The target is a DUF4926 domain-containing protein from Verrucomicrobiota.

Target sequence: MIEDLACVRLKRSIAPYPIPVGTTGAVVMVYDADPPGYEVEFFDNEGQTIQDPQTRQFTFTLMEEDLEVIP

Starting antibody Fv, with heavy (HC) and light (LC) chains each numbered sequentially: VH: QVQLVESGPALVKPTQTLTLTCSFSGFSLSFAQLGVSWIRQPPGKALEWLALIFGNDVKAYSSSLKTRLTISKDTSKSQVVLTMTNMDPVDTATYYCARSLLLRYLRTLAMKLWGRGTLVTVSS VL: QPVLTQPPSASGTPGQRVTISCSGSSSNVMSNGVSWYQQVPGTAPKLLIYGNDKRASGVPDRFSGSKSATSASLAISGLQSEDEADYYCAALEDISTAILVFGGGTKLTVL

The predicted pose of the binder on its target:
Amino acid sequence: MIEDLACVRLKRSIAPYPIPVGTTGAVVMVYDADPPGYEVEFFDNEGQTIQDPQTRQFTFTLMEEDLEVIP
Amino acid sequence: QVQLVESGPALVKPTQTLTLTCSFSGFSLSFAQLGVSWIRQPPGKALEWLALIFGNDVKAYSSSLKTRLTISKDTSKSQVVLTMTNMDPVDTATYYCARSLLLRYLRTLAMKLWGRGTLVTVSS
Amino acid sequence: QPVLTQPPSASGTPGQRVTISCSGSSSNVMSNGVSWYQQVPGTAPKLLIYGNDKRASGVPDRFSGSKSATSASLAISGLQSEDEADYYCAALEDISTAILVFGGGTKLTVL
């Protein structure tokens, strides 16, 4: 289980999310579900939050297996 | 096991320079949005944020205290160091370090993990 | 002139709902996210709420945050004796420089 405010990296491409594999981010919500879901804010190479141009969302719902925790 | 531990406690005389070390483990300062802050709290008084250093060595200082403060890090030792010059009895406080994450979309600096604090007493 | 102003005290009885306000005076509190910290005497502060309304993991759902045009608010429903603590709001004064400020704190007494 990943805690909120953990630093993470995307391990695999998740369509339709416009987030490259290896992109770093932070968990900003943990859904109380089984298995848990995670909202993640991702950062581009300039350190700015990535927005999905289609949905306009700034956070992305992911599962634990999609994420690598950066200690 | 993420942990932060402040050096001390310390007893300093007025006009002396305080140096505090935050030793951390279980994480590294590996990207620009992650940093370590220093916060102090005089006995019976409010929290006061002092300074922050990010993993890319970008620094921020309290506007009122910036001429007295220097923050730095030693990545090889997993340490962050705060120096505060010209100490005065009003600077007597518990000093904390805290892991700090800048969330630009939420426009928030979040400090979830704190050290236990260290008492600094300034007395002649 | 403090950047963030809180009432110095608040009180309630077990089971009641209590709110604690946080007002910006020189910066628009609406432009930056507000965080809330709980501090039990003798311990380090604990993050409760960040980004106005996001509850930190492990924080009971009876704690909630909100923000209006003029202030931020921490609400505690179903008040319990262990909620007796000091509560601080915090916000970035300027996101470009990453300078953080705390409110003056609110001492909550559970009667």

Nothing here is measured; every structure and every effect on binding is a computed prediction.

HC F31 rests against target C7 and I70, and LC S57 hydrogen-bonds to target D4. Is HC F31A with LC S57Y an improvement or a regression? A large predicted regression. The mutant cannot be placed reliably on the target, so neither mutation can be singled out. The starting design remains the parent sequence, which changes only when a mutant outperforms it.

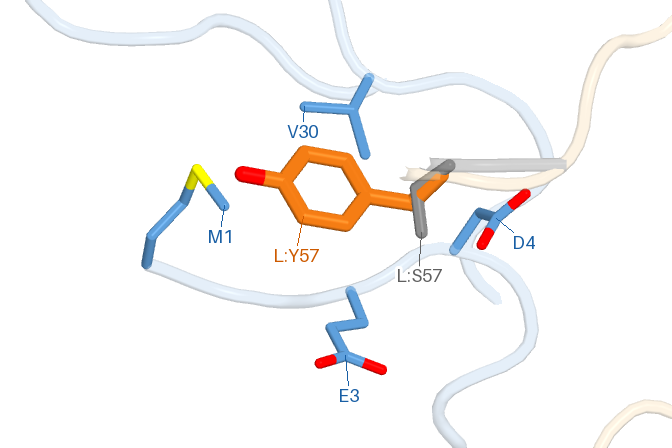
LC S57Y near target E3 and D4, with the old side chain gray, the new one orange and target residues blue. The close-ups each come from a single predicted structure, whose polar contacts are dashed; the text follows the consensus of the predictions, so the two can differ.

HC R99 hydrogen-bonds to the backbone of target L5, while HC Y105 makes backbone hydrogen bonds to target E41 and T49 and lies against T49 and F58. Is there any binding benefit from HC R99L with HC Y105D? None; the pair is a major predicted liability. No dependable pose emerges, though an aspartate near target E41 could plausibly be repelled.

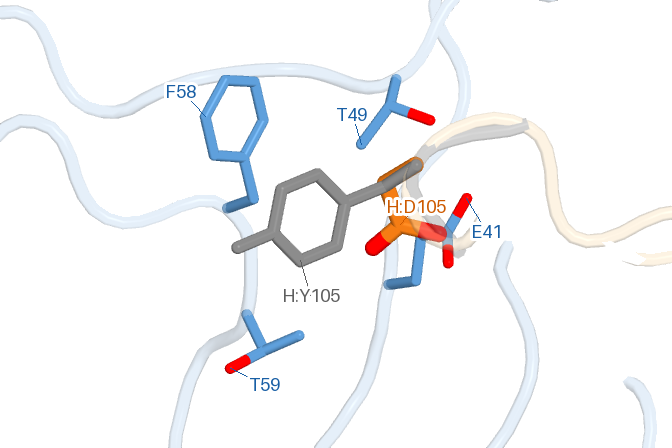
HC Y105D, laid onto the parent's pose, with target E41, T49, F58 and T59.

LC K54 contacts target M29, and LC A56 grazes target D4. Might LC K54R with LC A56N bind more poorly? No; it is predicted to bind better, and becomes the parent sequence. LC R54 keeps M29, hydrogen-bonds to the backbone of target V28 and forms a salt bridge with target E39, while LC N56 stays peripheral. Those bonds may outweigh a few lost HC contacts, although neither mutation is tested alone.

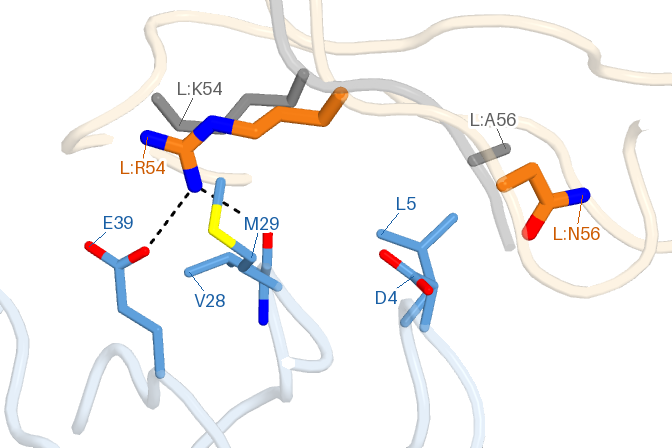
LC K54R and LC A56N with target D4, L5, V28, M29 and E39.

HC G26 skims target P71, and HC Y105 now sits against target E41, F58 and T59. Is HC G26R with HC Y105E positive, negative or null for affinity? Strongly negative, by prediction. HC R26 adds no contact, and HC E105 retains only F58. Trading a broad ring for an acid beside target E41 may well contribute.

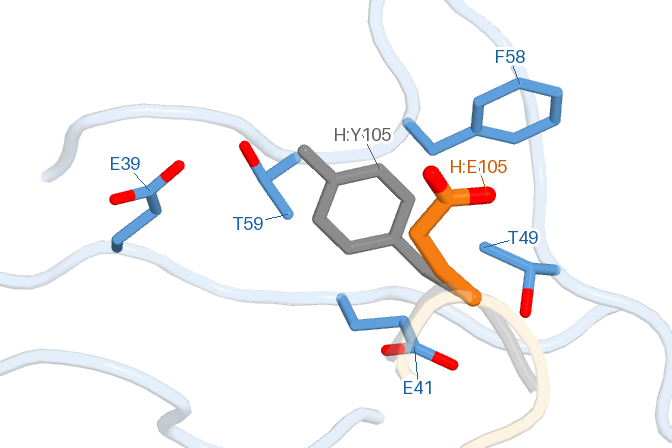
HC Y105E with target E41, T49, F58 and T59.

HC L103 touches target V28 and E41, with HC G26 again at the edge of target P71. Does HC G26E with HC L103I improve on the parent sequence or fall behind? It falls far behind in predicted binding. HC E26 remains marginal, HC I103 contacts target L5 instead, and LC R54 loses its salt bridge. Isoleucine branches closer to the backbone, which may shift the loop.

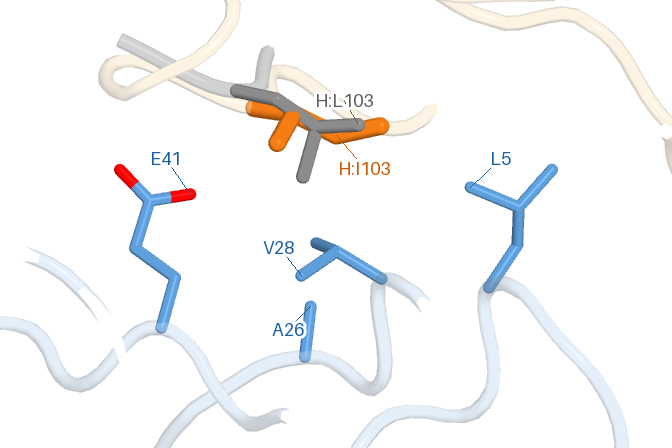
HC L103I with target L5, A26, V28 and E41.

HC F31 covers target C7 and I70, while HC R99 now only brushes target L5, C7 and P71. Does binding gain anything from HC F31Y with HC R99K? No, a heavy loss is predicted. HC Y31 keeps only I70, and HC K99 has no stable contact. Both mutations are conservative, yet the added hydroxyl, the missing guanidinium group or both appear to matter.

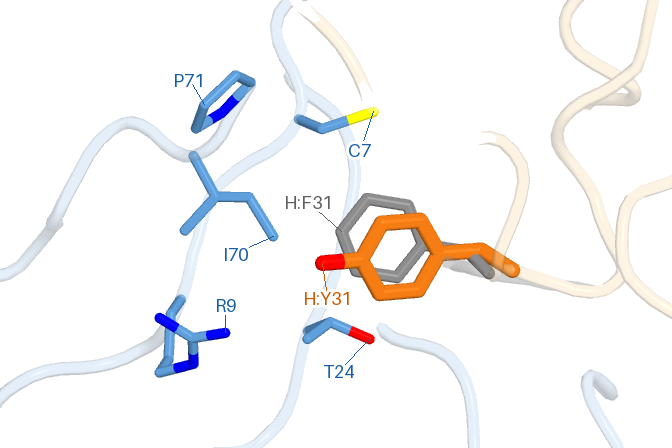
HC F31Y with target C7, R9, T24 and I70.

HC Q33 lies against target F43 and G47 and hydrogen-bonds to the G47 backbone. Should HC Q33L be expected to weaken binding? Yes, poorer binding is expected. Leucine holds on to F43 alone. It seems to give up a hydrogen bond without reaching any new surface in return.

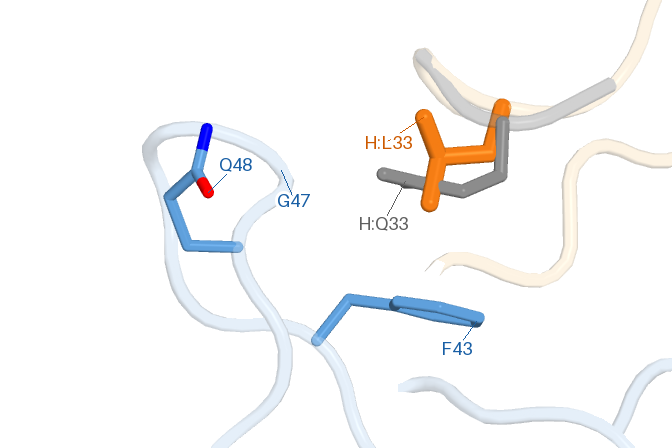
HC Q33L with target F43, G47 and Q48.

HC R99 makes only glancing contact with target L5, C7 and P71. How does HC R99V rate for affinity: positive, negative or null? Sharply negative, as modelled. Valine finds no steady partner, and HC K112 loses its salt bridge to target E3 while its hydrogen bond moves from the backbone of target D4 to that of L5. The arginine may therefore act indirectly, by positioning nearby residues.

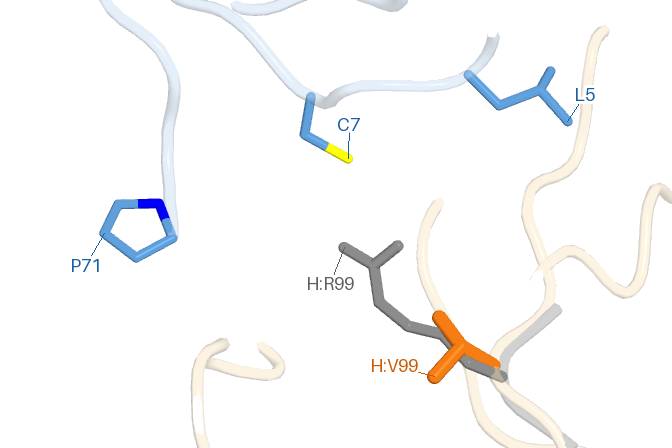
HC R99V with target L5, C7 and P71.

HC L106 touches target V28, and LC R54 engages target V28, M29 and E39. Is HC L106W with LC R54E a step forward or back for binding? A long step back, as predicted. HC W106 still reaches V28, but LC E54 has neither the hydrogen bond nor the salt bridge. Repulsion from target E39 is a plausible cause, though the tryptophan's bulk may also count.

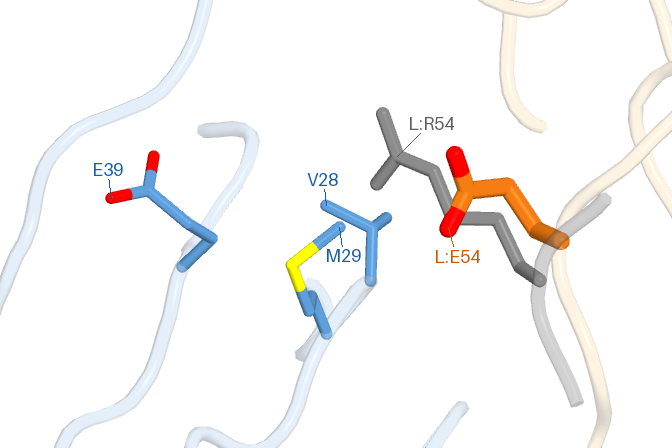
LC R54E with target V28, M29 and E39.

HC R104 bonds through its backbone to target E41 and leans on target Q48. Is there any benefit from HC R104L? None; it is a predicted liability. Leucine preserves both interactions, so the contacts do not explain the result. Losing a positive charge near an acidic target is one possibility.

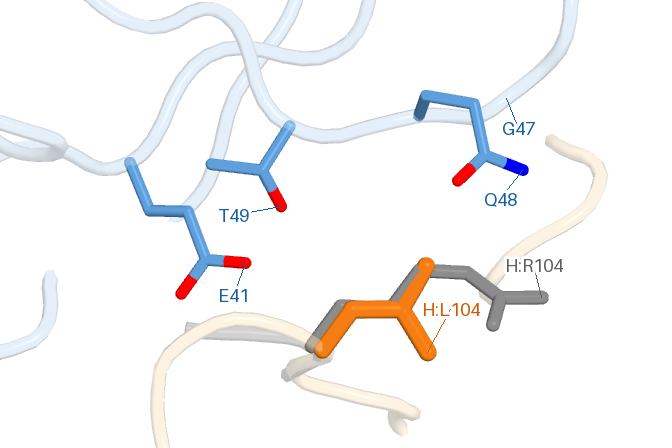
HC R104L with target E41, G47, Q48 and T49.

HC Q33 contacts target F43 and G47, whereas HC R107 has no consistent target partner. Might HC Q33N with HC R107G bind less well? No; better binding is expected, and both mutations enter the parent sequence. HC N33 keeps the glutamine's contacts, and HC G107 makes no steady ones. HC Y105 regains target T49, although LC R54 loses its salt bridge. Either the shorter amide or a more flexible loop could improve the fit.

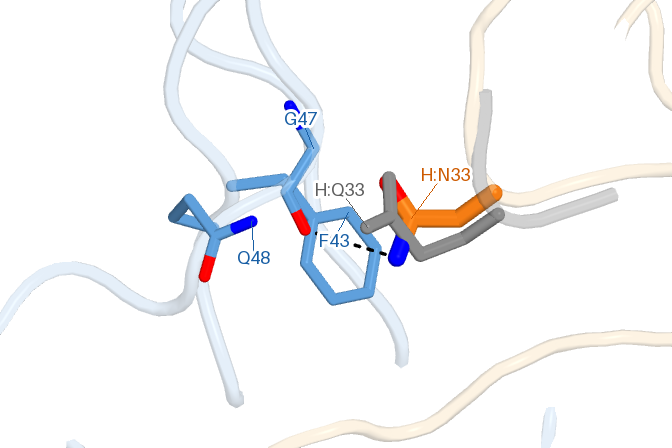
HC Q33N with target F43, G47 and Q48.

HC L101 sits on target L5 and C7, and LC N56 grazes target D4 and L5. Is HC L101W with LC N56R positive, negative or null for affinity? Very negative, as computed. HC W101 adds target G25, A26 and F43 and a hydrogen bond to the L5 backbone, while LC R56 hardly reaches D4. However, HC L103 loses target E41 and HC Y105 loses target T49, suggesting that the large ring gains contacts at its neighbours' expense.

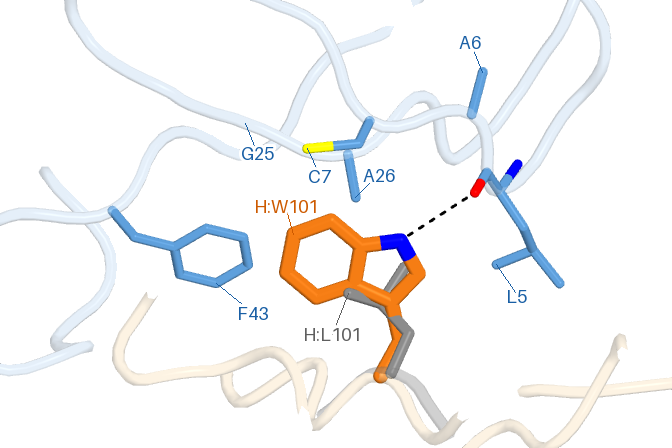
HC L101W with target L5, C7, G25, A26 and F43.

HC R104 now hydrogen-bonds to the backbone of target G47, and LC R54 to that of target V28. Is HC R104W with LC R54Q an improvement or a regression? A steep predicted regression. Both bonds disappear: HC W104 keeps just target E41 and Q48, and LC Q54 scarcely meets target V28 and M29. Arginine's reach as a hydrogen-bond donor may matter at either site.

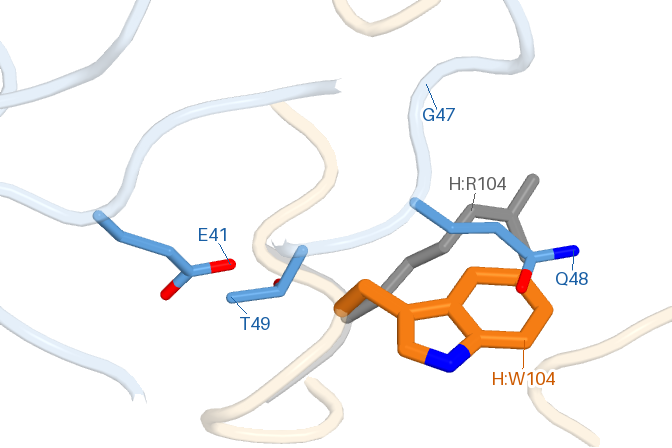
HC R104W with target E41, G47, Q48 and T49.

HC R104 contacts target E41, G47 and Q48, and HC A110 tucks against target L5. Does HC R104K with HC A110Y help binding? No, it is predicted to do considerable harm. HC K104 keeps the charge but loses the G47 bond. HC Y110 still touches L5, but HC L101 and HC K112 no longer pack there, and HC L103 leaves target V28, which suggests crowding.

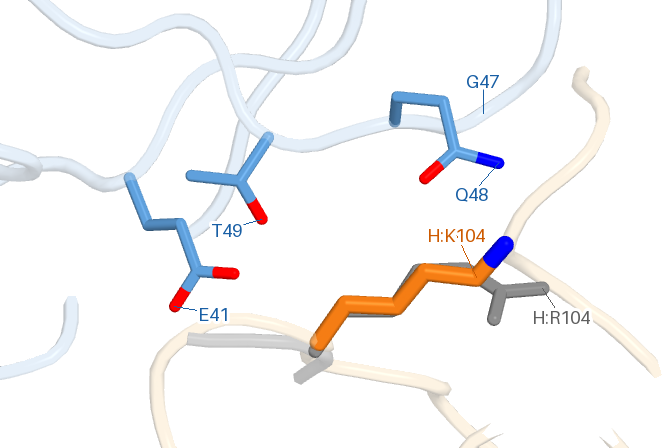
HC R104K with target E41, G47, Q48 and T49.

The framework residue LC Y50 lies across target D4, L5 and V28, hydrogen-bonding to D4 and the V28 backbone. Might LC Y50R bind more poorly? Yes, much poorer binding is expected. Arginine forms a salt bridge with D4 and keeps the backbone bond, but packs only against L5. HC A110 also loses target L5, and LC R54 its bond to target V28. A charge pair apparently cannot replace the ring's shape.

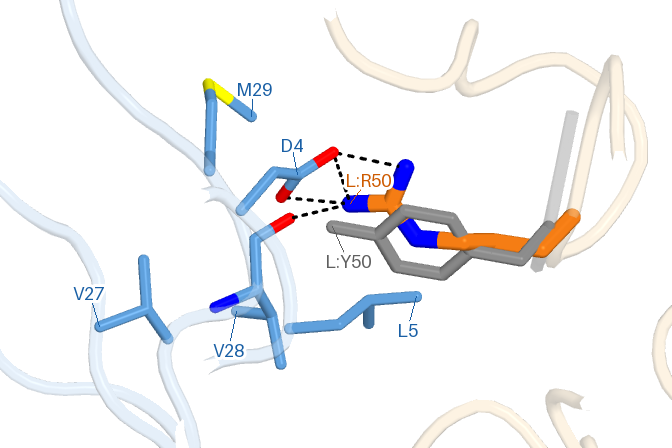
LC Y50R with target D4, L5, V28 and M29.

LC N56 only just reaches target D4 and L5. Does LC N56M rate as positive, negative or null for affinity? Negative, by prediction. Methionine settles against both residues, but LC Y50 loses its hydrogen bond to target D4 and its packing against D4 and V28. The new side chain probably displaces more valuable interactions than it makes.

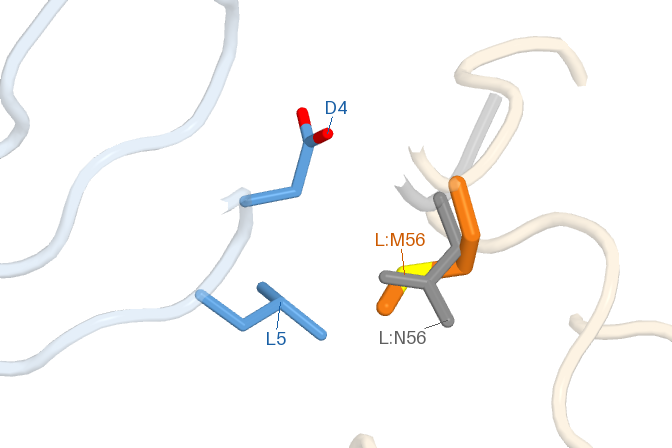
LC N56M with target D4 and L5.

HC N33 touches target F43 and G47 and hydrogen-bonds to the G47 backbone. Is HC N33F an advance or a setback for binding? A predicted advance, and it joins the parent sequence. The ring gives up G47 but spans target C7, T24, G25 and F43, and HC A32 gains target E46. This wider coverage, which leucine did not achieve, seems to repay the lost bond and some packing lost by HC F31, HC L101 and HC L103.

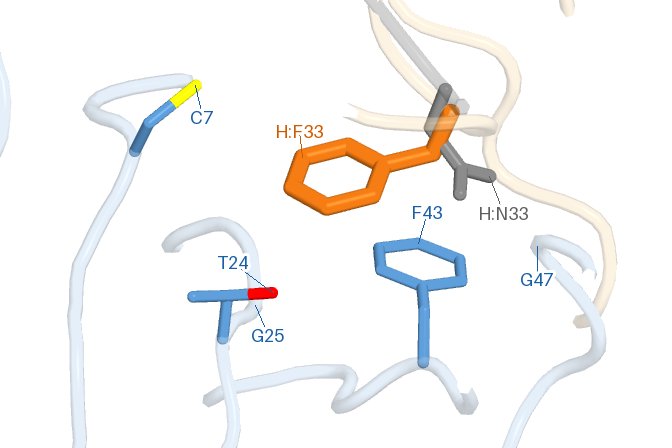
HC N33F with target C7, T24, G25, F43 and G47.

HC L101 rests on target L5, while LC S57 touches target E3 and hydrogen-bonds to the side chain and backbone of target D4. Is there any binding benefit from HC L101M with LC S57K? None; the mutant is predicted to bind worse. HC M101 adds target A26, and LC K57 forms a salt bridge with E3 but loses both D4 bonds. An exposed charge pair may be a poor exchange, though the two mutations are not separated.

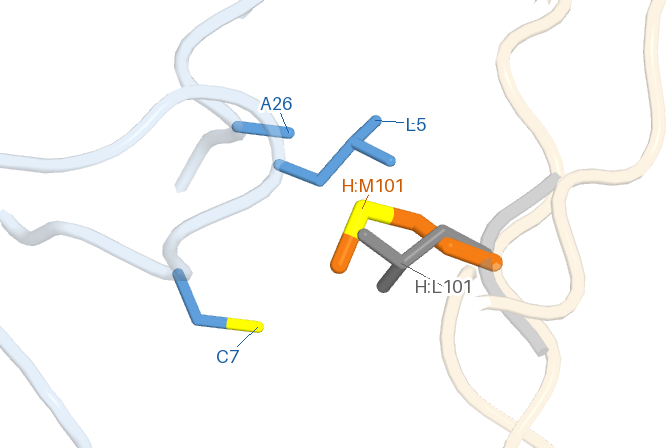
HC L101M with target L5, C7 and A26.

The best design carries HC Q33F (by way of asparagine), HC R107G, LC K54R and LC A56N. It is predicted to bind far better than the start, with a confidently modelled interface.

Final sequence: VH: QVQLVESGPALVKPTQTLTLTCSFSGFSLSFAFLGVSWIRQPPGKALEWLALIFGNDVKAYSSSLKTRLTISKDTSKSQVVLTMTNMDPVDTATYYCARSLLLRYLGTLAMKLWGRGTLVTVSS VL: QPVLTQPPSASGTPGQRVTISCSGSSSNVMSNGVSWYQQVPGTAPKLLIYGNDRRNSGVPDRFSGSKSATSASLAISGLQSEDEADYYCAALEDISTAILVFGGGTKLTVL

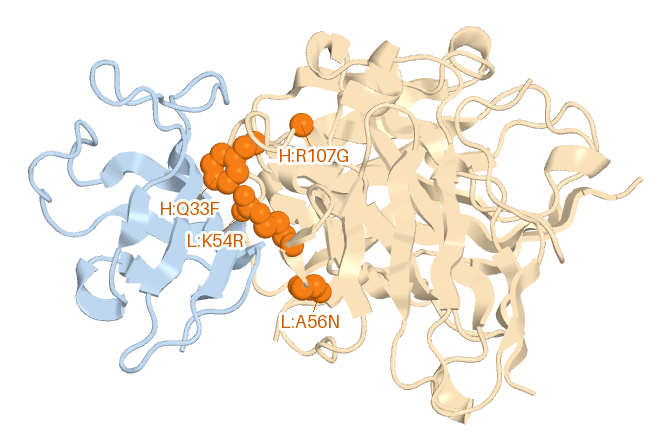
The whole final complex, with the target pale blue, the binder pale orange and side chains that differ from the start as orange spheres.

Against this target, the predictions favor well-fitted hydrophobic packing bordered by polar contacts. Aromatic rings suit HC 31 (target T24 and I70), HC 33 (target C7, T24, G25 and F43), HC 105 (target E41, T49, F58 and T59) and LC 50 (target D4, L5 and V28). Around target L5 and V28, the preferred arrangement is leucine at HC 101, 103 and 106, with a small alanine at HC 110.

Among polar residues, they favor arginine at LC 54 for target E39 and the V28 backbone, arginine at HC 104 for the target G47 backbone, and HC K112 and LC S57 for target E3 and D4. HC R99 and LC N56 appear worth keeping despite their light contact. The predictions discourage acids near target E39 and E41, extra bulk around target L5, and new salt bridges bought at the cost of established packing or hydrogen bonds, though several of these lessons rest on paired mutations.